# Antibody Fv variants against a RelE/ParE family toxin

The target was a type II toxin-antitoxin system RelE/ParE family toxin from the Bacteroidota/Chlorobiota group.

Target sequence: MRILEPFEDHFWEFYNSLPDQAKKKVDYVLQMVITLDRIPKQFFKHLVDGIYEIRIKSGSDIYRIFCFFDEGKPVILLNAIQKKTQKTPRKELERAKSLRSKYYESKDD

Starting Fv, numbered sequentially along each chain: VH: QVQLVQSGAEVKKPGASVKVSCKAFGYDFDEGFIHWVRQAPGQGLEWVGWILPGLGETKYAQKFQGRVTMTRDTSISTAYMELSRLRSDDTAVYYCARLDTSFSFGWLGVWGQGTMVTVSS VL: DIQMTQSPSSVSASVGDRVTIACRASQDISNYLNWYQQRPGKAPQLLIYAASNLQSGVPSRFSGSGSGTDFTLTINSLQPEDFATYYCQQFYSFHWTFGGGTKLEIK

The two are predicted to dock like this:
């Protein structure tokens, strides 16, 4: 079992901007990330350097939430985007890495 | 409005099996976990397991592993719990329940009305 | 499994009293705790979710507090309809576990 922990306001800003139908899809996928021992790759994929992508579709809309694991259990939710294609924009991946670094810096204080 | 409606009471002999149904209304059945919880007379609540209807994935409490099977029929939005090799201490009310999860939003904690299963010799 | 210890197991109180019920988890569960009210012969009903949030339709005399391992349900100005059994439940693990219950009797 995993715990989802949003870092700062990034996930909440994304989530609150969504239509109701998309919110329901995000809730469903996040519950699978919390609960399943092995999450199907259509919903959860490793990208690089321990950054993971939570993958949501709502109709024709495509959403991605970047996250990582902190010491095995917490899944730290970073930035999230709506995409036009399957390719993850490189700058959003670099932003996720930067937010992870910021997370660990705040944890040391 | 979200609602869970269960099958009626059952009386069984030791060694038999029972299958309880839980029909869901008012939400996308495939996209919500159904938990099963039982309560022996005068006792507390005991978790039996869960099923995720969209994927058919299940997890059972160790106490019930090997005796319980959870299934669903997505065409009629119905979850099932089957408990085999019944014994008198399986006498309980069996509930299905759903708890929508979201960190900062109101939760929709919905329970079925319960199904009394009596196991008597 | 995460063990949930509830105290007291029963309490008698008068209408208008303030009642406090405690729940302790065997490990840190953050705020991943619910409180339920169960009247005789009825299914449990959600009162408080995520330690401190009132479910829609629950009177403001109910409140919850705590984080980590120690949690409290408080009922201010007890009413006749409040006598029931109260359960805490952790959802930190999706293997739900419940406290043993606290039976509240009006007297």
């Amino acid at each position: 079992m995993r715990i989802l922990e949003p870092f700062e306001d990034h996930f909440w800003e994304f989530y609150n901007s969504l239509p109701d139908q998309a919110k329901k899809k995000v809730d469903y996928v996040l519950q699978m990330v919390i609960t399943l021992d092995r999450i199907p790759k259509q919903f959860f994929k490793h990208l690089v350097d321990g950054i993971y992508e939570i993958r949501i579709k709502s109709g024709s809309d495509i959403y991605r939430i970047f996250c990582f694991f902190d010491e095995g259990k917490p899944v730290i939710l970073l930035n999230a985007i709506q995409k036009k294609t399957q390719k993850t924009p490189r700058k959003e991946l670099e932003r996720a890495k930067s937010l992870r670094s910021k997370y660990y810096e705040s944890k040391d204080d | 409005q979200v609602q869970l409606v269960q099958s009626g009471a059952e009386v069984k002999k030791p060694g038999a099996s029972v299958k309880v149904s839980c029909k869901a209304f008012g939400y996308d059945f495939d996209e919500g976990f159904i938990h099963w919880v039982r309560q022996a007379p005068g006792q507390g609540l005991e978790w039996v397991g869960w099923i995720l209807p969209g994927l058919g994935e299940t997890k059972y409490a160790q106490k019930f592993q090997g005796r319980v099977t959870m299934t669903r029929d997505t065409s009629i939005s119905t979850a099932y719990m089957e408990l085999s090799r019944l014994r008198s201490d399986d006498t309980a009310v069996y509930y299905c329940a759903r708890l929508d999860t979201s960190f900062s939003f109101g939760w929709l904690g919905v329970w079925g009305q319960g199904t009394m299963v009596t196991v008597s010799s | 499994d995460i063990q949930m210890t509830q105290s007291p197991s029963s309490v008698s109180a008068s209408v208008g009293d303030r009642v406090t019920i405690a729940c302790r988890a065997s490990q840190d569960i953050s705020n991943y705790l619910n409180w339920y009210q169960q009247r005789p012969g009825k299914a449990p009903q959600l009162l408080i979710y995520a330690a401190s949030n009132l479910q829609s339709g629950v009177p403001s005399r109910f409140s919850g507090s705590g984080s980590g391992t120690d949690f409290t349900l408080t009922i201010n100005s007890l009413q006749p309809e409040d006598f029931a059994t109260y359960y805490c439940q952790q959802f930190y693990s999706f293997h739900w576990t419940f406290g043993g219950g606290t039976k509240l009797e009006i007297k």

All structures and binding outcomes here were computed predictions, and none was measured in an experiment.

## Heavy-chain CDR-H3 and light-chain CDR-L3

With heavy-chain Gly106Ile, binding was predicted to be far better than in the starting design. Glycine at this CDR-H3 position had no steady target contact, whereas isoleucine brushed target Met1 and Ile34. Nearby, heavy-chain Phe103 gained packing against target Leu77, and heavy-chain Ser104 against target Leu4. Since the isoleucine's own contacts were light, replacing a flexible glycine may have helped mainly by settling the loop. This variant became the parent sequence.

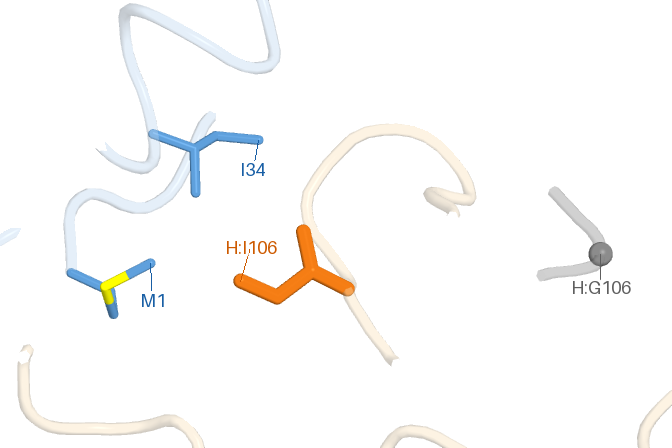
Heavy-chain Gly106Ile beside target Met1 and Ile34, with the old residue in gray, the new side chain in orange and target residues in blue. Each close-up shows one of several predicted models, with close polar atoms joined by dashes; the text counts only contacts that most of the models share.

When light-chain Phe91Gly was made, predicted binding stayed about level with the parent sequence. Both residues at this CDR-L3 position only grazed target Met1, so removing the ring sacrificed little direct contact. The change was not carried forward.

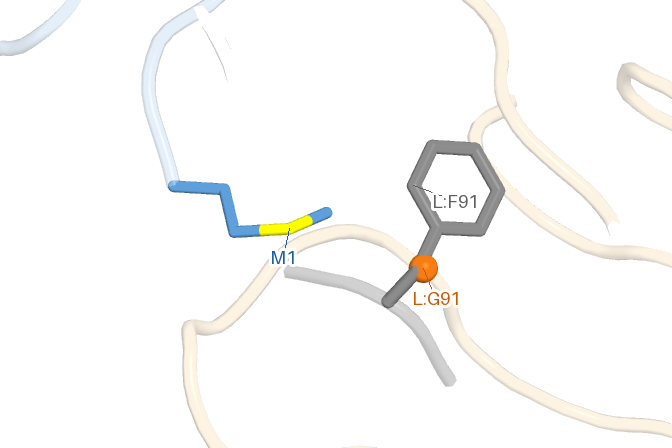
Light-chain Phe91Gly with target Met1.

With light-chain Phe91Glu in place, the Fv was expected to bind worse. Glutamate made no steady target contact, and the pose shifted. Heavy-chain Phe33 lost its packing on target Leu36, and heavy-chain Ser104 on target Leu4. Heavy-chain Thr101 traded packing on target Gln31 for a backbone hydrogen bond, while heavy-chain Trp107 met target Lys23 and Lys24. Because glycine was tolerated, the added charge seemed a likelier cause than the missing ring. The parent sequence was kept.

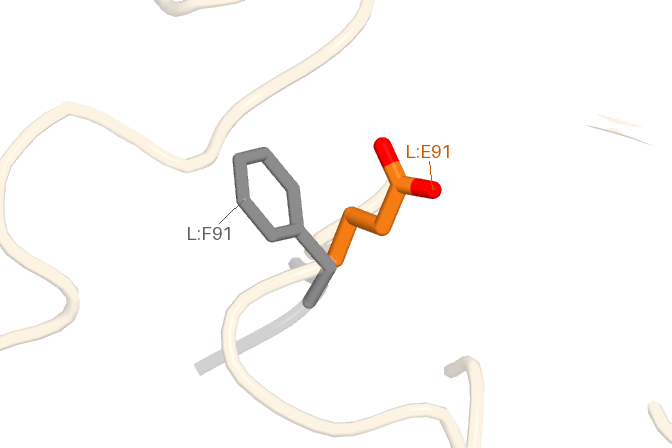
Light-chain Phe91Glu, with the old binder laid onto the new pose.

The model suggested that light-chain His95Pro enhanced recognition of the target. Neither residue contacted the target steadily, but the neighbouring light-chain Trp96 now lay against target Met1. Proline restricts the backbone, and it may have held CDR-L3 in a shape that presented the tryptophan to the methionine. The change joined heavy-chain Gly106Ile in the parent sequence.

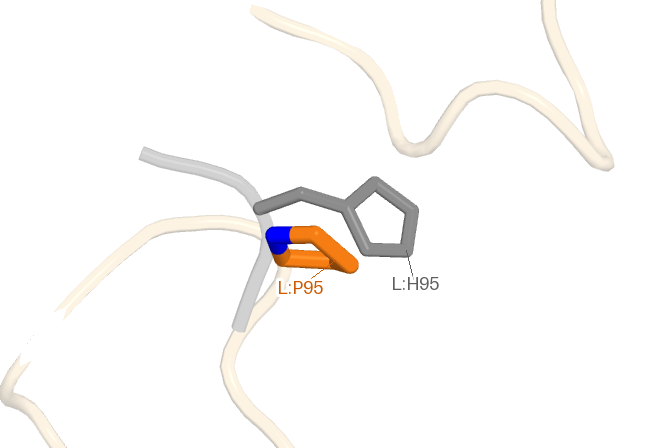
Close-up of light-chain His95Pro.

Carrying heavy-chain Phe103Gly, the Fv was predicted to bind much like the parent sequence. The CDR-H3 ring had nestled among target Leu4, Pro6, Phe11, Trp12, Leu30 and Leu77, and glycine only skimmed that region. New packing appeared between heavy-chain Glu57, Thr101 and Ile106 and target Leu36, Asp27 and Ile34, respectively. These gains may have compensated, though the contacts did not fully explain why losing so much hydrophobic packing cost so little. Phenylalanine was retained.

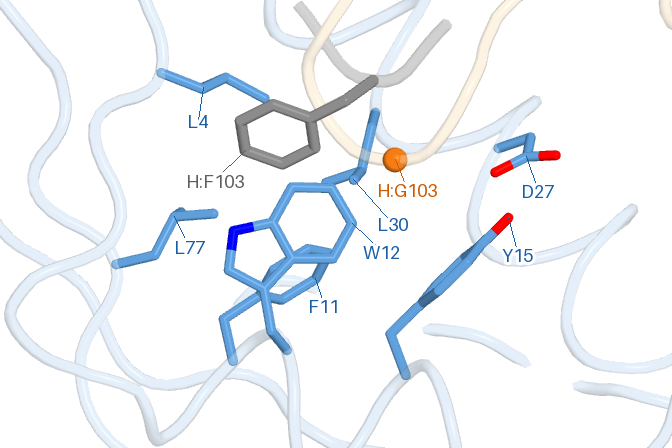
Heavy-chain Phe103Gly among target Leu4, Phe11, Trp12, Tyr15, Asp27, Leu30 and Leu77.

With light-chain Phe94Tyr, binding was predicted to be poorer. Phenylalanine in CDR-L3 had rested against target Met1 and Thr35, while tyrosine kept only Met1. Heavy-chain Ser104 lost its hydrogen bond to the backbone of target Leu4, although heavy-chain Thr101 gained packing on target Asp27. The added hydroxyl may have been too polar or too bulky for this site. The change was dropped.

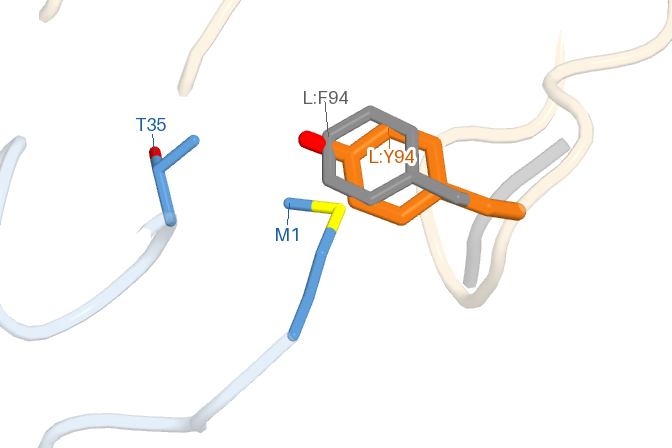
Light-chain Phe94Tyr with target Met1 and Thr35.

Making heavy-chain Ile106Asn left computed binding about where it was. The side chain exchanged packing on target Met1 for a hydrogen bond to target Gln31, and the heavy-chain Phe103 backbone gained one to target Asp27. Against this, heavy-chain Lys59 lost its salt bridge to target Asp37, heavy-chain Ser104 its bond to the target Leu4 backbone, and light-chain Tyr32 its packing on target Ile3. The new polar contacts apparently offset those losses. Isoleucine stayed.

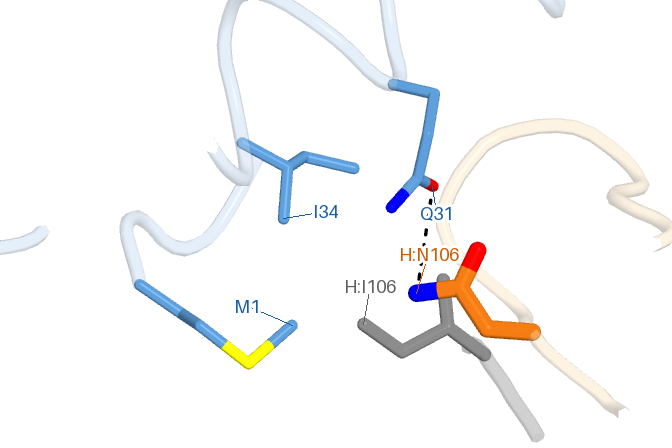
Heavy-chain Ile106Asn near target Met1, Gln31 and Ile34.

With light-chain Phe94Leu in place, the Fv was expected to bind about as well as the parent sequence. Like tyrosine, leucine held on to target Met1 and gave up Thr35, so that loss alone could not account for the tyrosine result. The position seemed to suit a nonpolar side chain, whether aromatic or not. The parent sequence was unchanged.

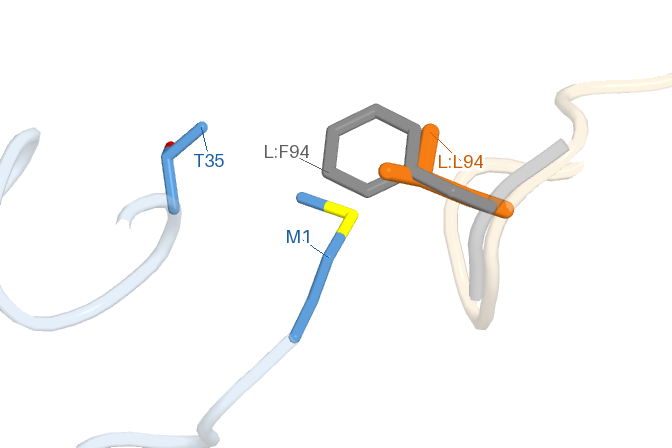
Light-chain Phe94Leu with target Met1 and Thr35.

Light-chain Phe91Gly, now made on the parent sequence containing light-chain Pro95, improved recognition according to the model. Position 91 still only grazed target Met1, but heavy-chain Ile106 gained packing against target Ile34. The same change had been neutral without the proline, which suggested that the two positions were coupled. Removing the ring perhaps gave CDR-H3 useful room once CDR-L3 was constrained. This variant became the parent sequence.

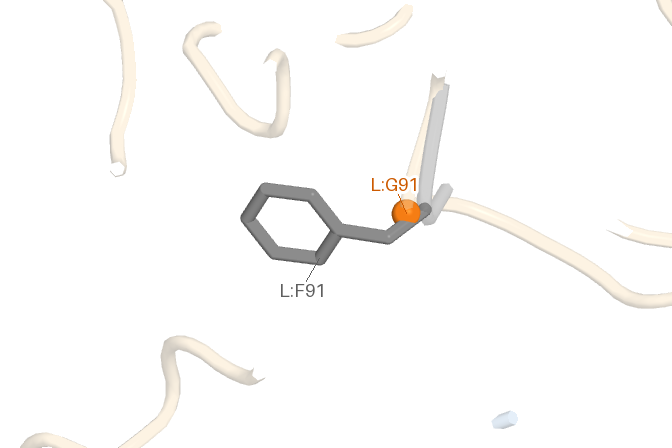
Close-up of light-chain Phe91Gly.

## Heavy-chain contacts along the target helix

Carrying heavy-chain Leu52Thr, the Fv was modelled as binding like the parent sequence. Leucine in CDR-H2 had leaned on target Tyr28 and Met32, which lie one helical turn apart, whereas the shorter threonine made no steady contact. A new backbone hydrogen bond from heavy-chain Asp30 to target Tyr28 may have made up the difference. Leucine was kept.

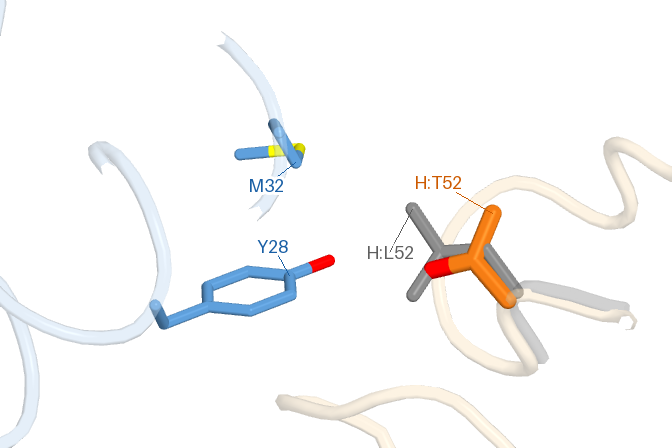
Heavy-chain Leu52Thr beside target Tyr28 and Met32.

With heavy-chain Thr101Pro, binding was expected to be weaker. Proline preserved this CDR-H3 residue's packing on target Gln31 and added target Asp27, so the contacts did not explain the decline. Proline lacks both threonine's hydroxyl and a backbone NH, and it may have strained the loop or suited these polar neighbours less well. The change was not kept.

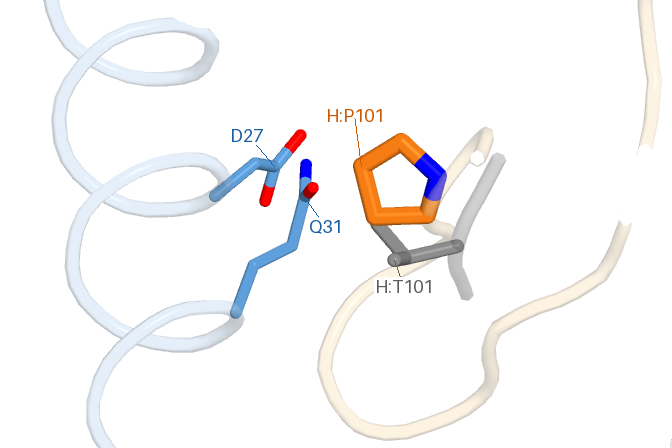
Heavy-chain Thr101Pro with target Asp27 and Gln31.

When heavy-chain Leu52Phe was made, predicted binding went down. The ring still met target Tyr28 and Met32, but heavy-chain Glu31 in CDR-H1 lost its packing against target Lys25. Since the smaller threonine was tolerated, extra bulk was the likely problem, possibly by nudging the neighbouring loop away from the helix. Leucine again remained.

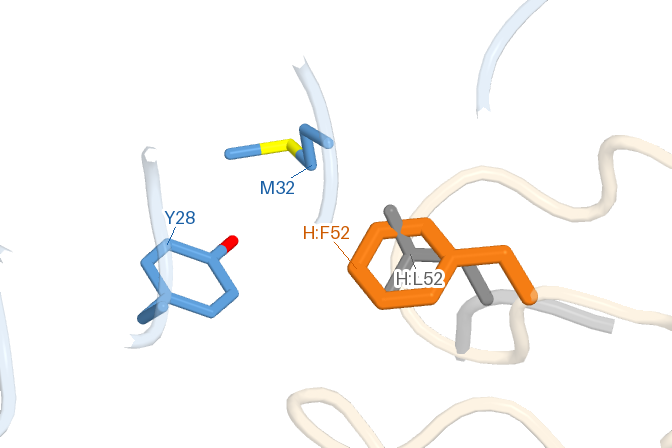
Heavy-chain Leu52Phe beside target Tyr28 and Met32.

## Light-chain CDR-L1 at the target's N-terminal strand

With light-chain Tyr32Trp in place, the Fv was predicted to bind less well. Tryptophan packed against target Ile3 as tyrosine had, but light-chain Tyr92 lost its own contact with that residue. Two tyrosines had shared the isoleucine, and the larger indole may have crowded out its partner. The parent sequence was retained.

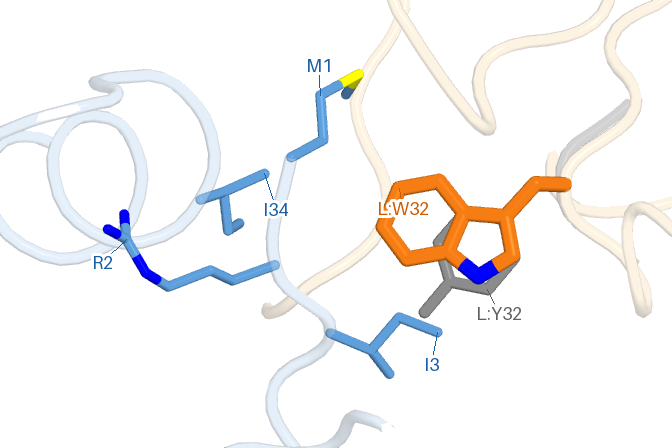
Light-chain Tyr32Trp with target Met1, Arg2, Ile3 and Ile34.

## Heavy-chain contacts near the end of the target helix

The model suggested that heavy-chain Glu57Asp had little effect on recognition. Glutamate in CDR-H2 had only brushed target Leu36, and aspartate lightly touched target Leu36 and Arg38 without forming a salt bridge. Shortening a peripheral side chain while keeping its charge appeared to matter little. The change was not adopted.

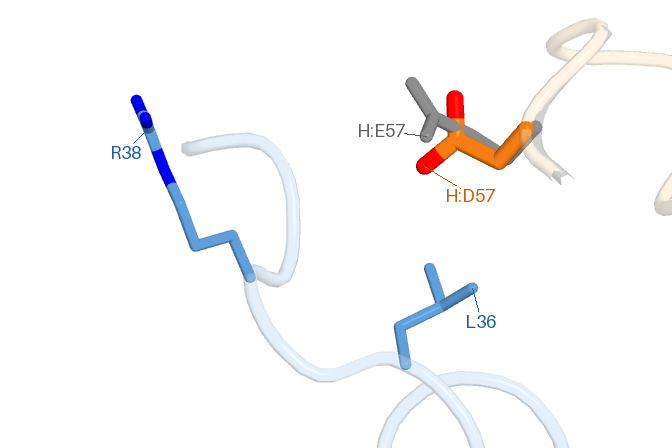
Heavy-chain Glu57Asp near target Leu36 and Arg38.

Carrying heavy-chain Leu99Val, the Fv roughly matched the parent sequence in computed binding. Packing on target Gln31 faded to a light touch with the shorter CDR-H3 side chain, and heavy-chain Ile106 lost its packing on target Met1. Neither contact seemed decisive in this setting. Leucine was retained.

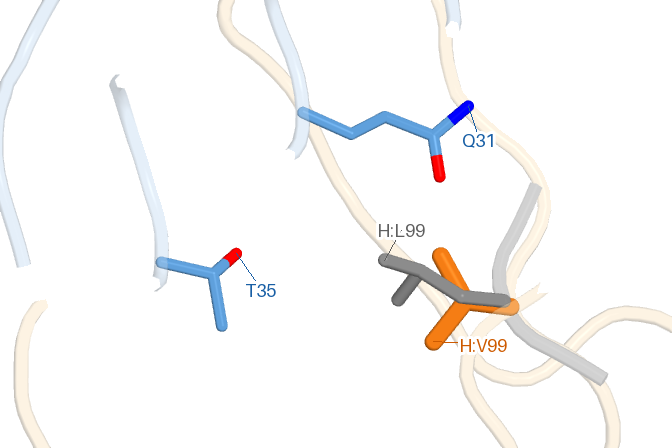
Heavy-chain Leu99Val with target Gln31 and Thr35.

With heavy-chain Ile106Val, binding was predicted to be comparable. Valine kept the packing on target Ile34 but not on Met1, and heavy-chain Thr101 gained a hydrogen bond to target Gln31. Valine and asparagine had each matched isoleucine, which suggested that having a side chain here mattered more than its exact chemistry. The parent sequence stood.

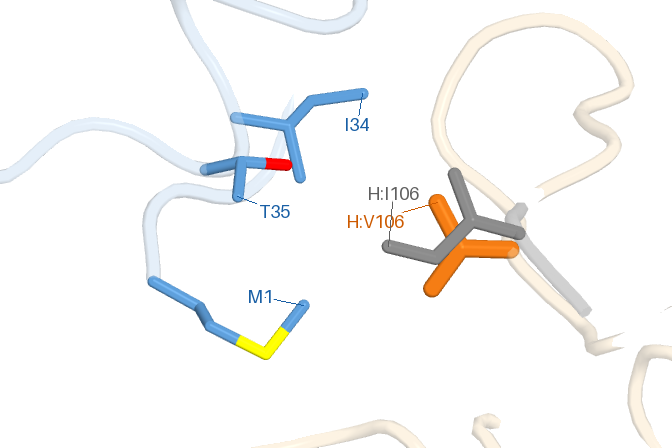
Heavy-chain Ile106Val near target Met1, Ile34 and Thr35.

## The whole interface

The best design overall carried heavy-chain Gly106Ile + light-chain His95Pro + light-chain Phe91Gly. It was predicted to bind far better than the starting Fv, and its interface was modelled with confidence.

Final sequence: VH: QVQLVQSGAEVKKPGASVKVSCKAFGYDFDEGFIHWVRQAPGQGLEWVGWILPGLGETKYAQKFQGRVTMTRDTSISTAYMELSRLRSDDTAVYYCARLDTSFSFIWLGVWGQGTMVTVSS VL: DIQMTQSPSSVSASVGDRVTIACRASQDISNYLNWYQQRPGKAPQLLIYAASNLQSGVPSRFSGSGSGTDFTLTINSLQPEDFATYYCQQGYSFPWTFGGGTKLEIK

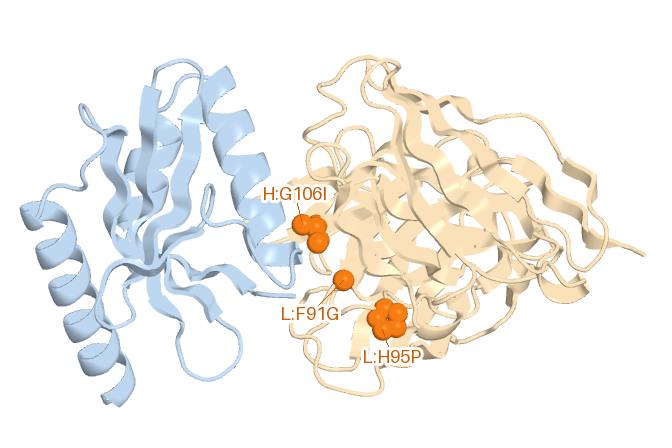
The final complex, with the target in pale blue, the binder in pale orange and side chains that differ from the start as orange spheres.

The predictions favored a binder that covered the target's N-terminal strand and the helix bearing Gln31. Light-chain Tyr32 and Tyr92 shared target Ile3, while light-chain Phe94 and Trp96 met target Met1. Heavy-chain Phe103 occupied the hydrophobic patch around target Trp12, although glycine there fared similarly, and heavy-chain Ser104 bonded to the target Leu4 backbone. Heavy-chain Phe33 and Trp50 covered target Thr35 and Leu36, and heavy-chain Glu31 and Lys59 formed salt bridges with target Lys25 and Asp37. Those four heavy-chain positions were never varied, so their importance remained untested.

The predicted gains came at positions with little direct contact, apparently through loop shape. The models favored a medium-sized side chain over glycine at heavy-chain 106, proline at light-chain 95 and, alongside that proline, glycine at light-chain 91. They preferred nonpolar phenylalanine or leucine to tyrosine at light-chain 94. Smaller side chains were often tolerated, whereas the predictions argued against larger ones at heavy-chain 52 and light-chain 32, glutamate at light-chain 91 and proline at heavy-chain 101.